# Notebook: fitting a nanobody to a basic, glutamine-rich helical surface

## The site and its chemical problem

The target was the WLM domain-containing protein from an FCB group bacterium, and the binder was a nanobody. Structures and outcomes alike were computed, by predicting each complex and judging its interface; nothing here was measured.

Target sequence: MNIRYEGRELQVVFEGRTNRSRPRSVRNEPLQTRLRQALGRVAPNVEAYEVVVSAWLPGDHPPGHQGGYCQYSNRTLHLEDVDDPKDAIVWNRLIETALHEMAHLIHGPSNDPHGHTWIHICARLLAIAHQNQVYNYQLAQQHDMAGSDAYRSHLMEQVETLVSDTSLPTITNQMI

Starting binder sequence: EVQLVESGGGLVQAGGSLRLSCVASGIDISDYSLAWYRQPPGNERDWVATIYDSSTYYADSVKGRFTVSRDNAKNTLYLQMNSLEPEDTATYYCWDNYNFIWGQGTLVTVSS

Predicted starting complex, target first:
Amino acid sequence: MNIRYEGRELQVVFEGRTNRSRPRSVRNEPLQTRLRQALGRVAPNVEAYEVVVSAWLPGDHPPGHQGGYCQYSNRTLHLEDVDDPKDAIVWNRLIETALHEMAHLIHGPSNDPHGHTWIHICARLLAIAHQNQVYNYQLAQQHDMAGSDAYRSHLMEQVETLVSDTSLPTITNQMI
Amino acid sequence: EVQLVESGGGLVQAGGSLRLSCVASGIDISDYSLAWYRQPPGNERDWVATIYDSSTYYADSVKGRFTVSRDNAKNTLYLQMNSLEPEDTATYYCWDNYNFIWGQGTLVTVSS
Repeated sequence: MNIRYEGRELQVVFEGRTNRSRPRSVRNEPLQTRLRQALGRVAPNVEAYEVVVSAWLPGDHPPGHQGGYCQYSNRTLHLEDVDDPKDAIVWNRLIETALHEMAHLIHGPSNDPHGHTWIHICARLLAIAHQNQVYNYQLAQQHDMAGSDAYRSHLMEQVETLVSDTSLPTITNQMI
Repeated sequence: EVQLVESGGGLVQAGGSLRLSCVASGIDISDYSLAWYRQPPGNERDWVATIYDSSTYYADSVKGRFTVSRDNAKNTLYLQMNSLEPEDTATYYCWDNYNFIWGQGTLVTVSS
């Protein structure tokens, strides 16, 4: 059965008929493209990563993640789709989540996945993102309504240190 | 093609006020998150304020003194700056976060 949506004809698959053809979560390809563009201003090798933005069902979140996870085997960032990415708060949270997962891919699998090494990597990515106006750490501190993993306050302290310290060299794409 | 053009900068004494304007073309500002940034002499660009829809957000250093607003009919973003301090001296830029477009900037000098 075909339907029209925004001037396009779409193939509809009946979910209740077969689990083998169960559709994957709907991808937001425009937002994926936009996000890759933004991450490219932070990480010079963004092409080495796959970025997937898709609708998540209630209960689809991996344990211990809110709106994102990564796959090490194929260097993929998986991000939950958002209703209004033009809102600065929504955008900021999406970028923070994307760089959180990229930091995991850079760090690699670990028994201490949010330890000091990961915090260092993630804080540098967020500081670079802030310096390139992809991310706003001040806005993140004012409106941090995300469920609060214990590591996040330490992470934000490191970001503030990196952004505020004028004696540090400007973070360049070569350091990532 | 998206363009942002700032105006209204100048020399003002401490305690004074200025209003900056940013005229946009190529976008409808009512649909976007727009921001003011400033670059003090010899320093990095710092976030000042953001407006999206009916919501406004401010850096702690300007809260209560600065007000961001817009006029959708004129496609213009404003920054009202009151109780200016010498530390507010900077080039002020309008920023479109969606298209990654800066304006050319307008210089504000606050003398003591």

The site combines target helices carrying R34, Q37, A38, R41, A88, I89, Q138, L139 and Q142 with loops carrying K86, D87, Q133 and N136. A binder therefore faces positive charge, amides that want hydrogen-bonding partners, and small greasy patches around A38, A88, I89 and L139.

The starting design met this surface mostly with aromatic side chains. In CDR2, Y52 lay against D84, K86 and D87, while Y57 covered I89, L139 and H143. In CDR3, the backbones of N97 and Y98 hydrogen-bonded to R34, F100 rested on R34, A38 and R41, and W95 sat against Q133. Each variant below changed the best design so far at one position.

## Y to P at position 57

This CDR2 mutation came out far behind in the prediction, so the starting design was kept. Y57 had covered I89, L139 and H143 of the target. P57 had no dependable placement in the model. Proline offers neither an aromatic ring nor a hydroxyl, which probably left this greasy patch poorly covered.

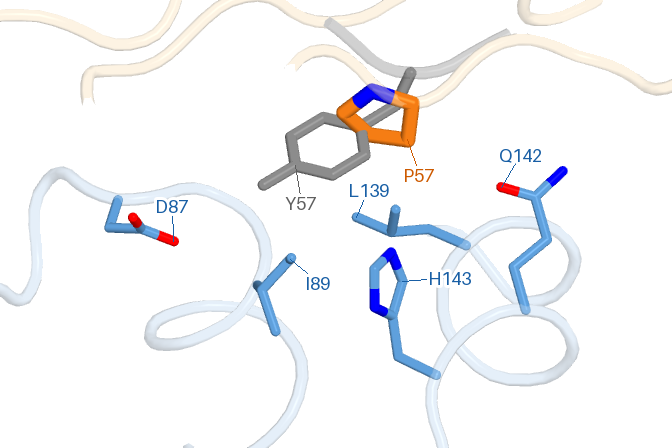
Y57P in close-up, with the old side chain gray, the new one orange and target residues D87, I89, L139, Q142 and H143 blue. In every panel, a dashed line is a polar contact in that particular model; a bond that most other predictions lack is treated as absent in the text.

## Y to D at position 98

This CDR3 variant ranked higher and became the best design so far. Y98 had leaned on R34 and K86 and hydrogen-bonded to R34 through its backbone. D98 formed salt bridges with both target residues instead, and the likely reason for the gain is simply negative charge meeting positive. Nearby, the D31 backbone gained a hydrogen bond to K86 and Y57 gained one to D87, while Y52 let go of D84.

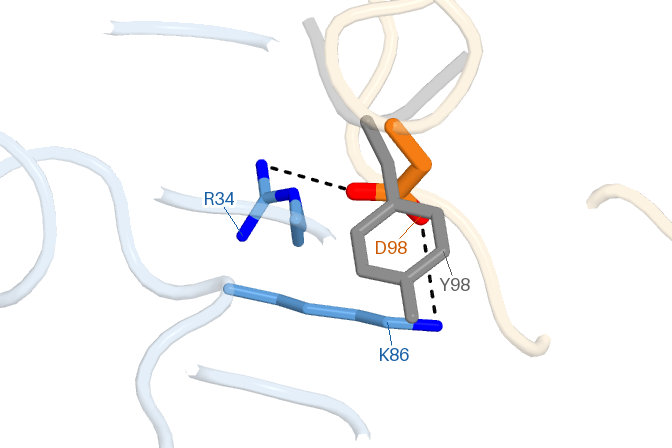
Y98D in close-up, with target residues R34 and K86.

## N to S at position 97

Beside D98, this mutation was predicted to be strongly deleterious and was not carried forward. The N97 backbone had hydrogen-bonded to R34 of the target; S97 lost that bond and kept only a marginal contact with the arginine. Serine is polar too, so polarity alone was evidently not enough. The shorter side chain may have failed to hold the loop in place.

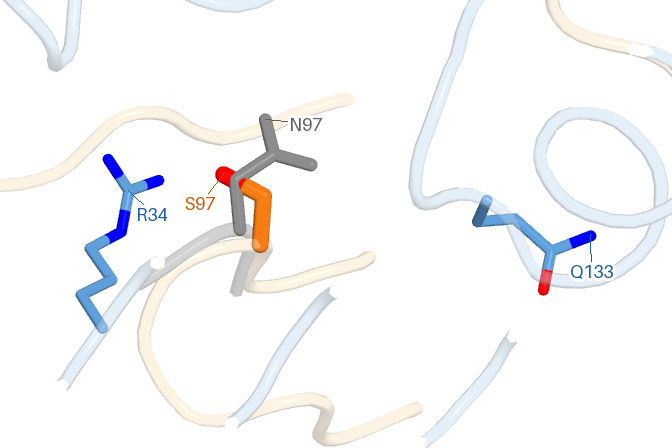
N97S in close-up, with target residues R34 and Q133.

## W to Y at position 95

This variant ranked lower, by a plain margin but not a drastic one, and W95 stayed. Both side chains lay against Q133 of the target, so the kind of contact did not change. Tyrosine's smaller ring system probably covered the glutamine less fully.

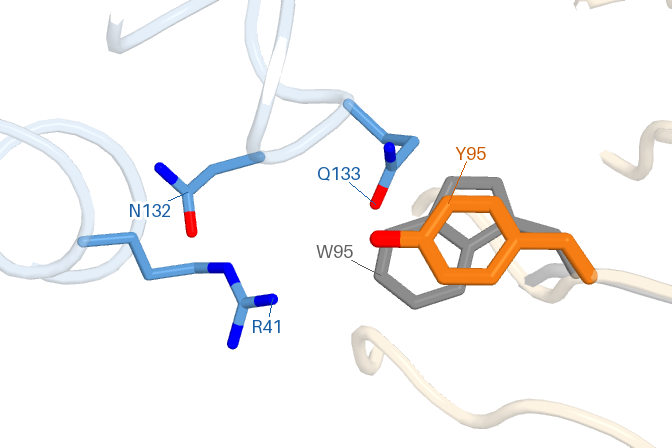
W95Y in close-up, with target residues R41, N132 and Q133.

## Y to K at position 52

In CDR2, this mutation was expected to hurt badly, and Y52 was retained. Y52 had rested on K86 and D87 of the target, whereas K52 could not be placed with confidence. Lysine gives up the aromatic ring and brings a second positive charge close to K86, a plausible source of repulsion.

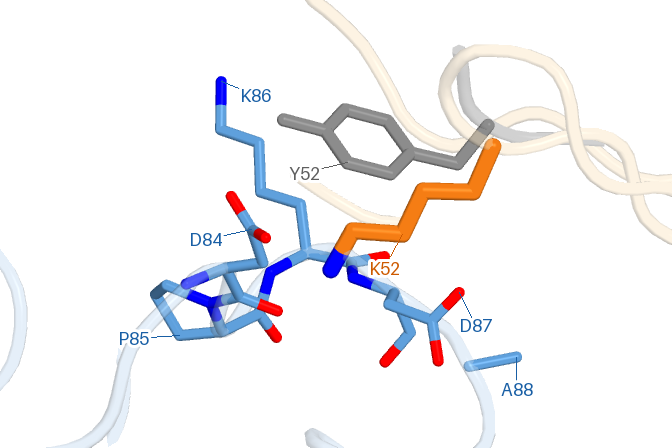
Y52K in close-up, the variant laid onto the earlier design's pose, with target residues D84, P85, K86, D87 and A88.

## Y to W at position 52

Keeping an aromatic ring here did not rescue the position: the variant fell far behind in the prediction, and the best design so far was unchanged. The contacts of Y52 with K86 and D87 were replaced by no reliable placement for W52. Tryptophan is bulkier and lacks tyrosine's hydroxyl, so the pocket may be too particular for it.

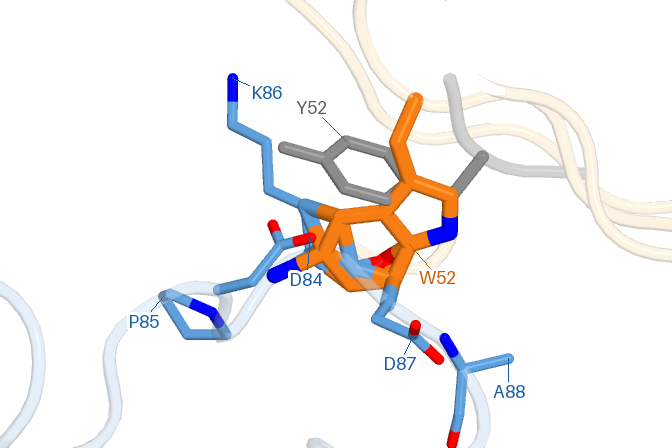
Y52W in close-up, with target residues D84, P85, K86, D87 and A88.

## Y to G at position 58

This CDR2 mutation was predicted to be severely deleterious and was dropped. Y58 had hydrogen-bonded to Q142 of the target through its backbone, and G58 kept that bond. Y52 even regained a hydrogen bond to D84. The listed contacts therefore do not explain the loss; glycine's missing side chain and extra flexibility may have unsettled the loop.

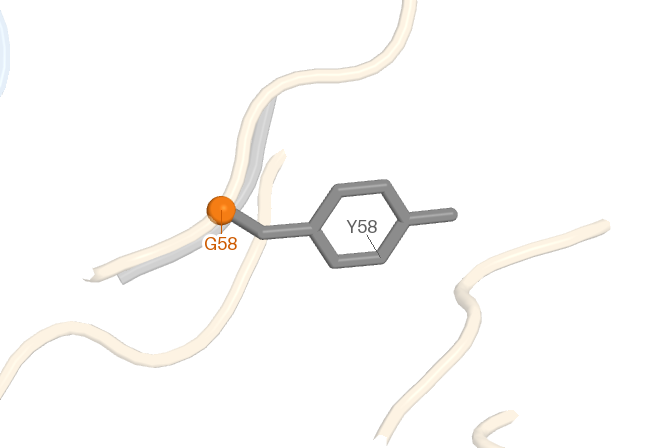
Y58G in close-up, with no target residue close enough to be drawn.

## D to Y at position 31

In CDR1, this variant ranked much lower, and D31 remained. The D31 backbone had hydrogen-bonded to K86 of the target; Y31 had no trustworthy placement. The mutation removed a negative charge from the neighborhood of a lysine, which may be part of the cost.

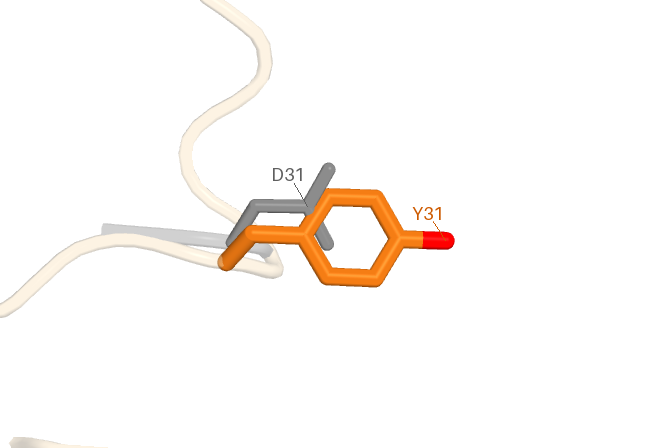
D31Y in close-up, the variant laid onto the earlier design's pose, with no target residue close enough to be drawn.

## D to S at position 31

A small polar replacement at the same position also came out far behind in the prediction, and it was not kept. S31 preserved the backbone hydrogen bond to K86, and Y52 gained one to D84, so lost contacts cannot account for the result. What S31 shares with Y31 is the absence of aspartate's negative charge, which fits both failures.

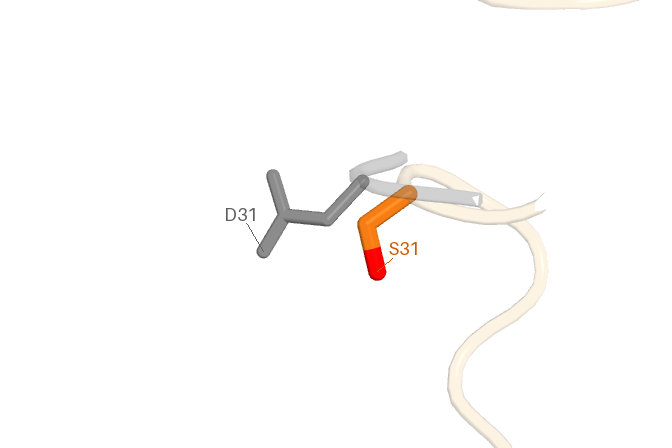
D31S in close-up, with no target residue close enough to be drawn.

## F to W at position 100

This CDR3 mutation was predicted to be beneficial, and the variant became the best design so far. F100 had rested on Q37, A38 and R41 of the target. W100 covered those three and R34 as well, and the D98 backbone gained a hydrogen bond to R34. The larger aromatic surface probably suits a patch where arginine side chains flank a small alanine.

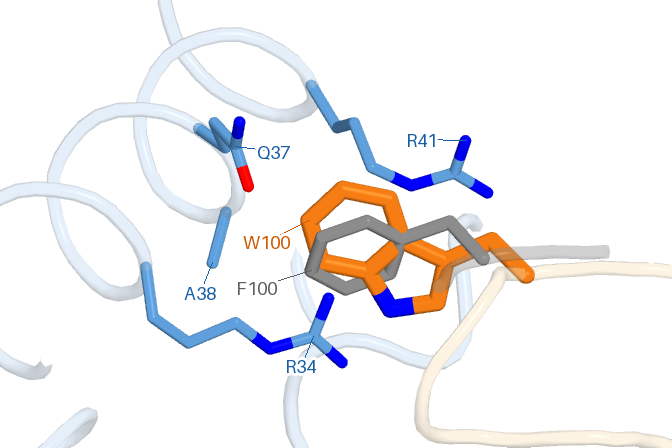
F100W in close-up, with target residues R34, Q37, A38 and R41.

## N to D at position 99

With W100 in place, this neighboring mutation also ranked higher, and it was carried forward. Neither N99 nor D99 held a steady contact with the target, and D98 lost its packing against K86, so the contacts do not explain the gain. One possibility is longer-range attraction between the added negative charge and this positively charged surface.

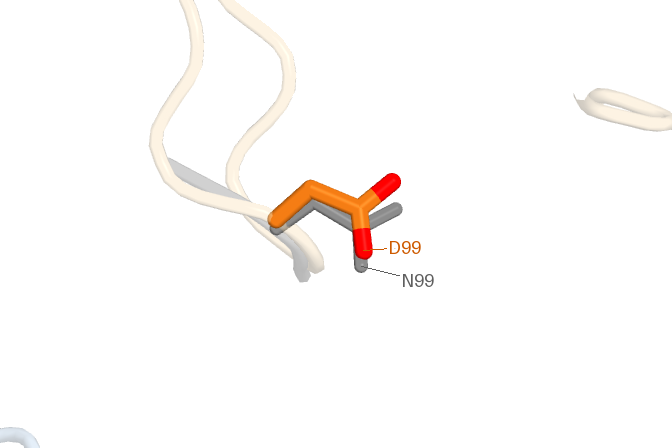
N99D in close-up, with no target residue close enough to be drawn.

## N to L at position 97

Returning to this CDR3 position, the variant was expected to hurt severely, and N97 stayed. The backbone hydrogen bond from N97 to R34 of the target was gone, and L97 had no dependable placement. Leucine is about asparagine's size but cannot hydrogen-bond through its side chain. Together with S97, this suggests the loop needs asparagine itself to hold its shape.

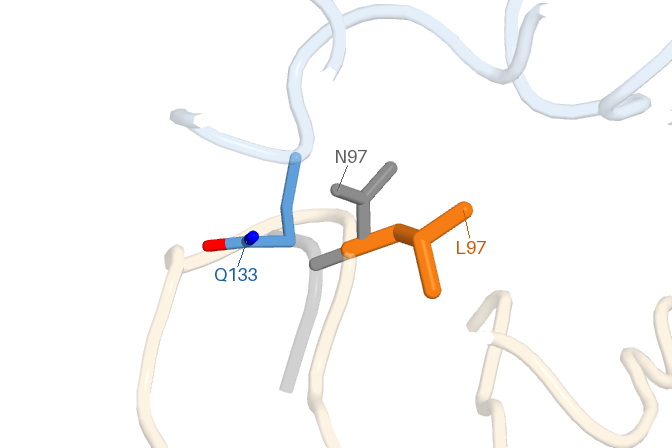
N97L in close-up, with target residue Q133.

## Y to W at position 57

This CDR2 variant came out far behind in the prediction, and Y57 was kept. W57 still covered D87, A88, I89 and L139 of the target, but the hydrogen bond from Y57 to D87 disappeared, as tryptophan has no hydroxyl. S55 also lost its hydrogen bond to D87, and W47 its contact with L139. Greasy coverage alone seems not to satisfy this spot.

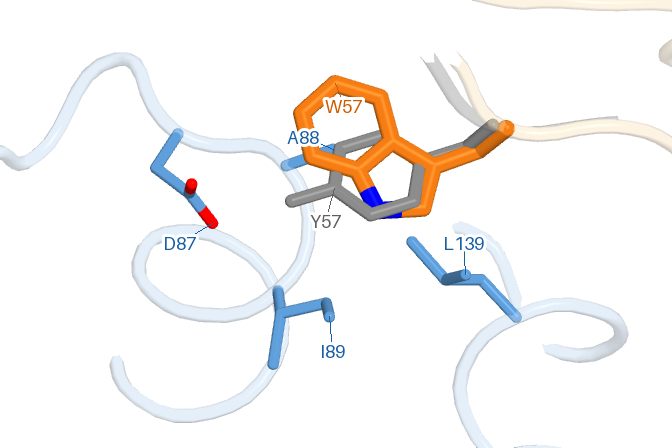
Y57W in close-up, with target residues D87, A88, I89 and L139.

## W to V at position 100

Shrinking this CDR3 side chain was predicted to be strongly deleterious, and W100 remained. W100 had spread over R34, Q37, A38 and R41 of the target; V100 reached only R41. D98 gained a salt bridge with R34, but the N97 and D98 backbones both lost their hydrogen bonds to it. Valine is probably too small to cover the patch.

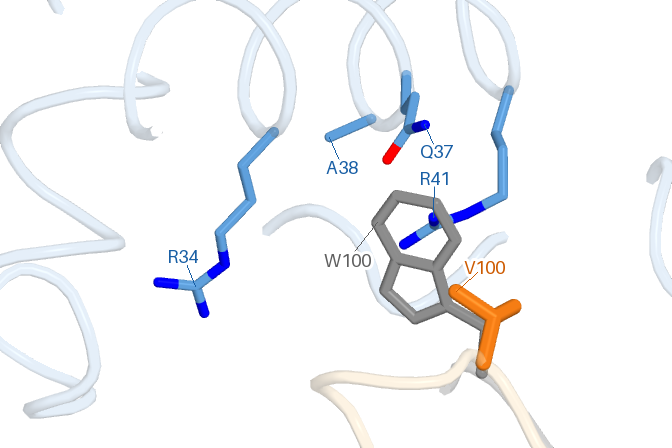
W100V in close-up, with target residues R34, Q37, A38 and R41.

## W to E at position 100

An acid between two arginines looks reasonable on paper, yet this variant ranked far lower and was set aside. E100 had no reliable placement, so none of W100's contacts with R34, Q37, A38 and R41 could be counted on. Its negative charge apparently did not make up for the lost aromatic surface.

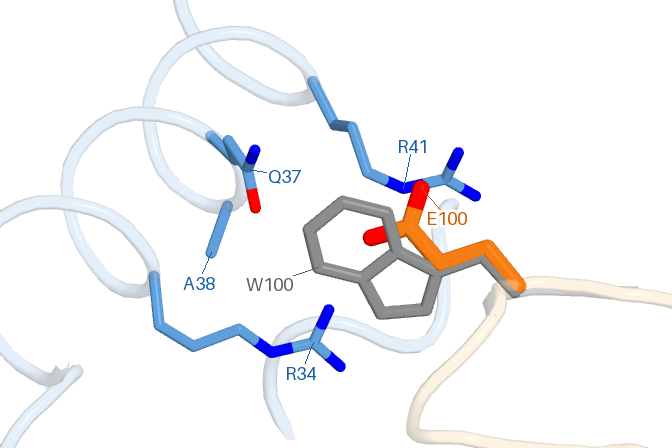
W100E in close-up, the variant laid onto the earlier design's pose, with target residues R34, Q37, A38 and R41.

## S to D at position 33

This CDR1 mutation was expected to hurt severely, and S33 stayed. S33 made only a marginal contact with K86 of the target, while D33 could not be placed confidently. Opposite charge near a lysine was evidently not enough; the larger, charged side chain may not fit there.

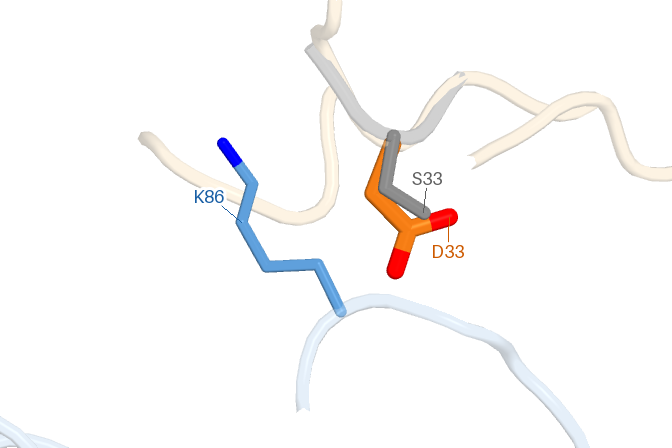
S33D in close-up, the variant laid onto the earlier design's pose, with target residue K86.

## A to P at position 59

This CDR2 mutation was predicted to be neutral, and the best design so far kept A59. Both residues only grazed Q138 and Q142 of the target. Elsewhere, D46 lost a hydrogen bond to Q138 and S55 one to D87, with no clear cost in the prediction.

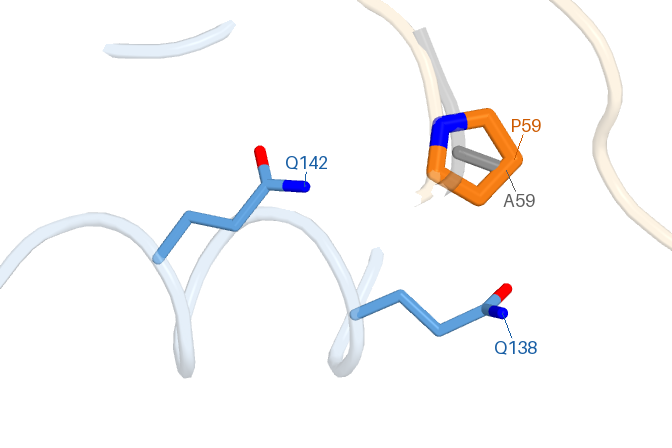
A59P in close-up, with target residues Q138 and Q142.

## The design that stood at the end

The best design overall was the variant reached with N99D, which also carried Y98D and F100W. It ranked far higher than the starting design, with a confidently predicted interface.

Final binder sequence: EVQLVESGGGLVQAGGSLRLSCVASGIDISDYSLAWYRQPPGNERDWVATIYDSSTYYADSVKGRFTVSRDNAKNTLYLQMNSLEPEDTATYYCWDNDDWIWGQGTLVTVSS

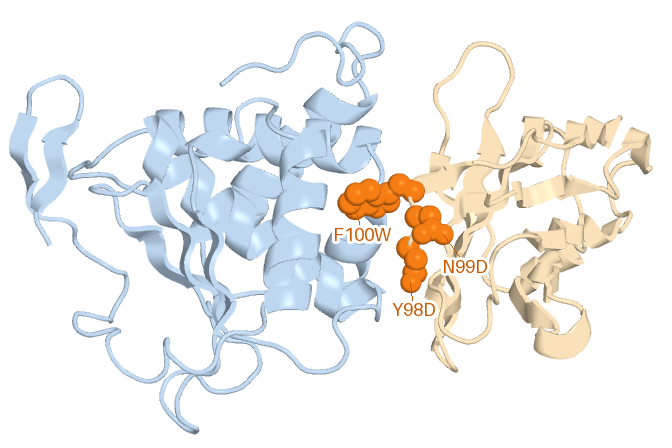
The whole final complex, with the target pale blue, the binder pale orange and the side chains that differ from the start shown as orange spheres.

## What this target wants from a binder

The predictions favor a CDR3 that pairs negative charge with a broad aromatic ring. Position 98 wants an acid facing R34 and K86. Position 100 wants tryptophan over R34, Q37, A38 and R41: phenylalanine served less well, while valine and glutamate failed. An acid at position 99 helped too, though no contact shows why. N97 should stay, since neither serine nor leucine kept its backbone bond to R34, and tryptophan is preferred to tyrosine at position 95, against Q133.

In CDR2, tyrosine is favored at position 52, beside K86 and D87, and at position 57, where it joins greasy contact with I89 and L139 to a hydrogen bond with D87. Tryptophan failed at both. Y58 is also worth keeping, although only glycine was tried there. Position 59 tolerated proline and looks like a freer place to vary.

In CDR1, the predictions favor keeping D31 and S33. Negative charge suits this basic surface only at certain positions: it helped at 98 and 99 but not at 33 or 100. What to avoid, then, is trading away a well-placed aromatic ring for charge, or assuming that a bigger ring is always better.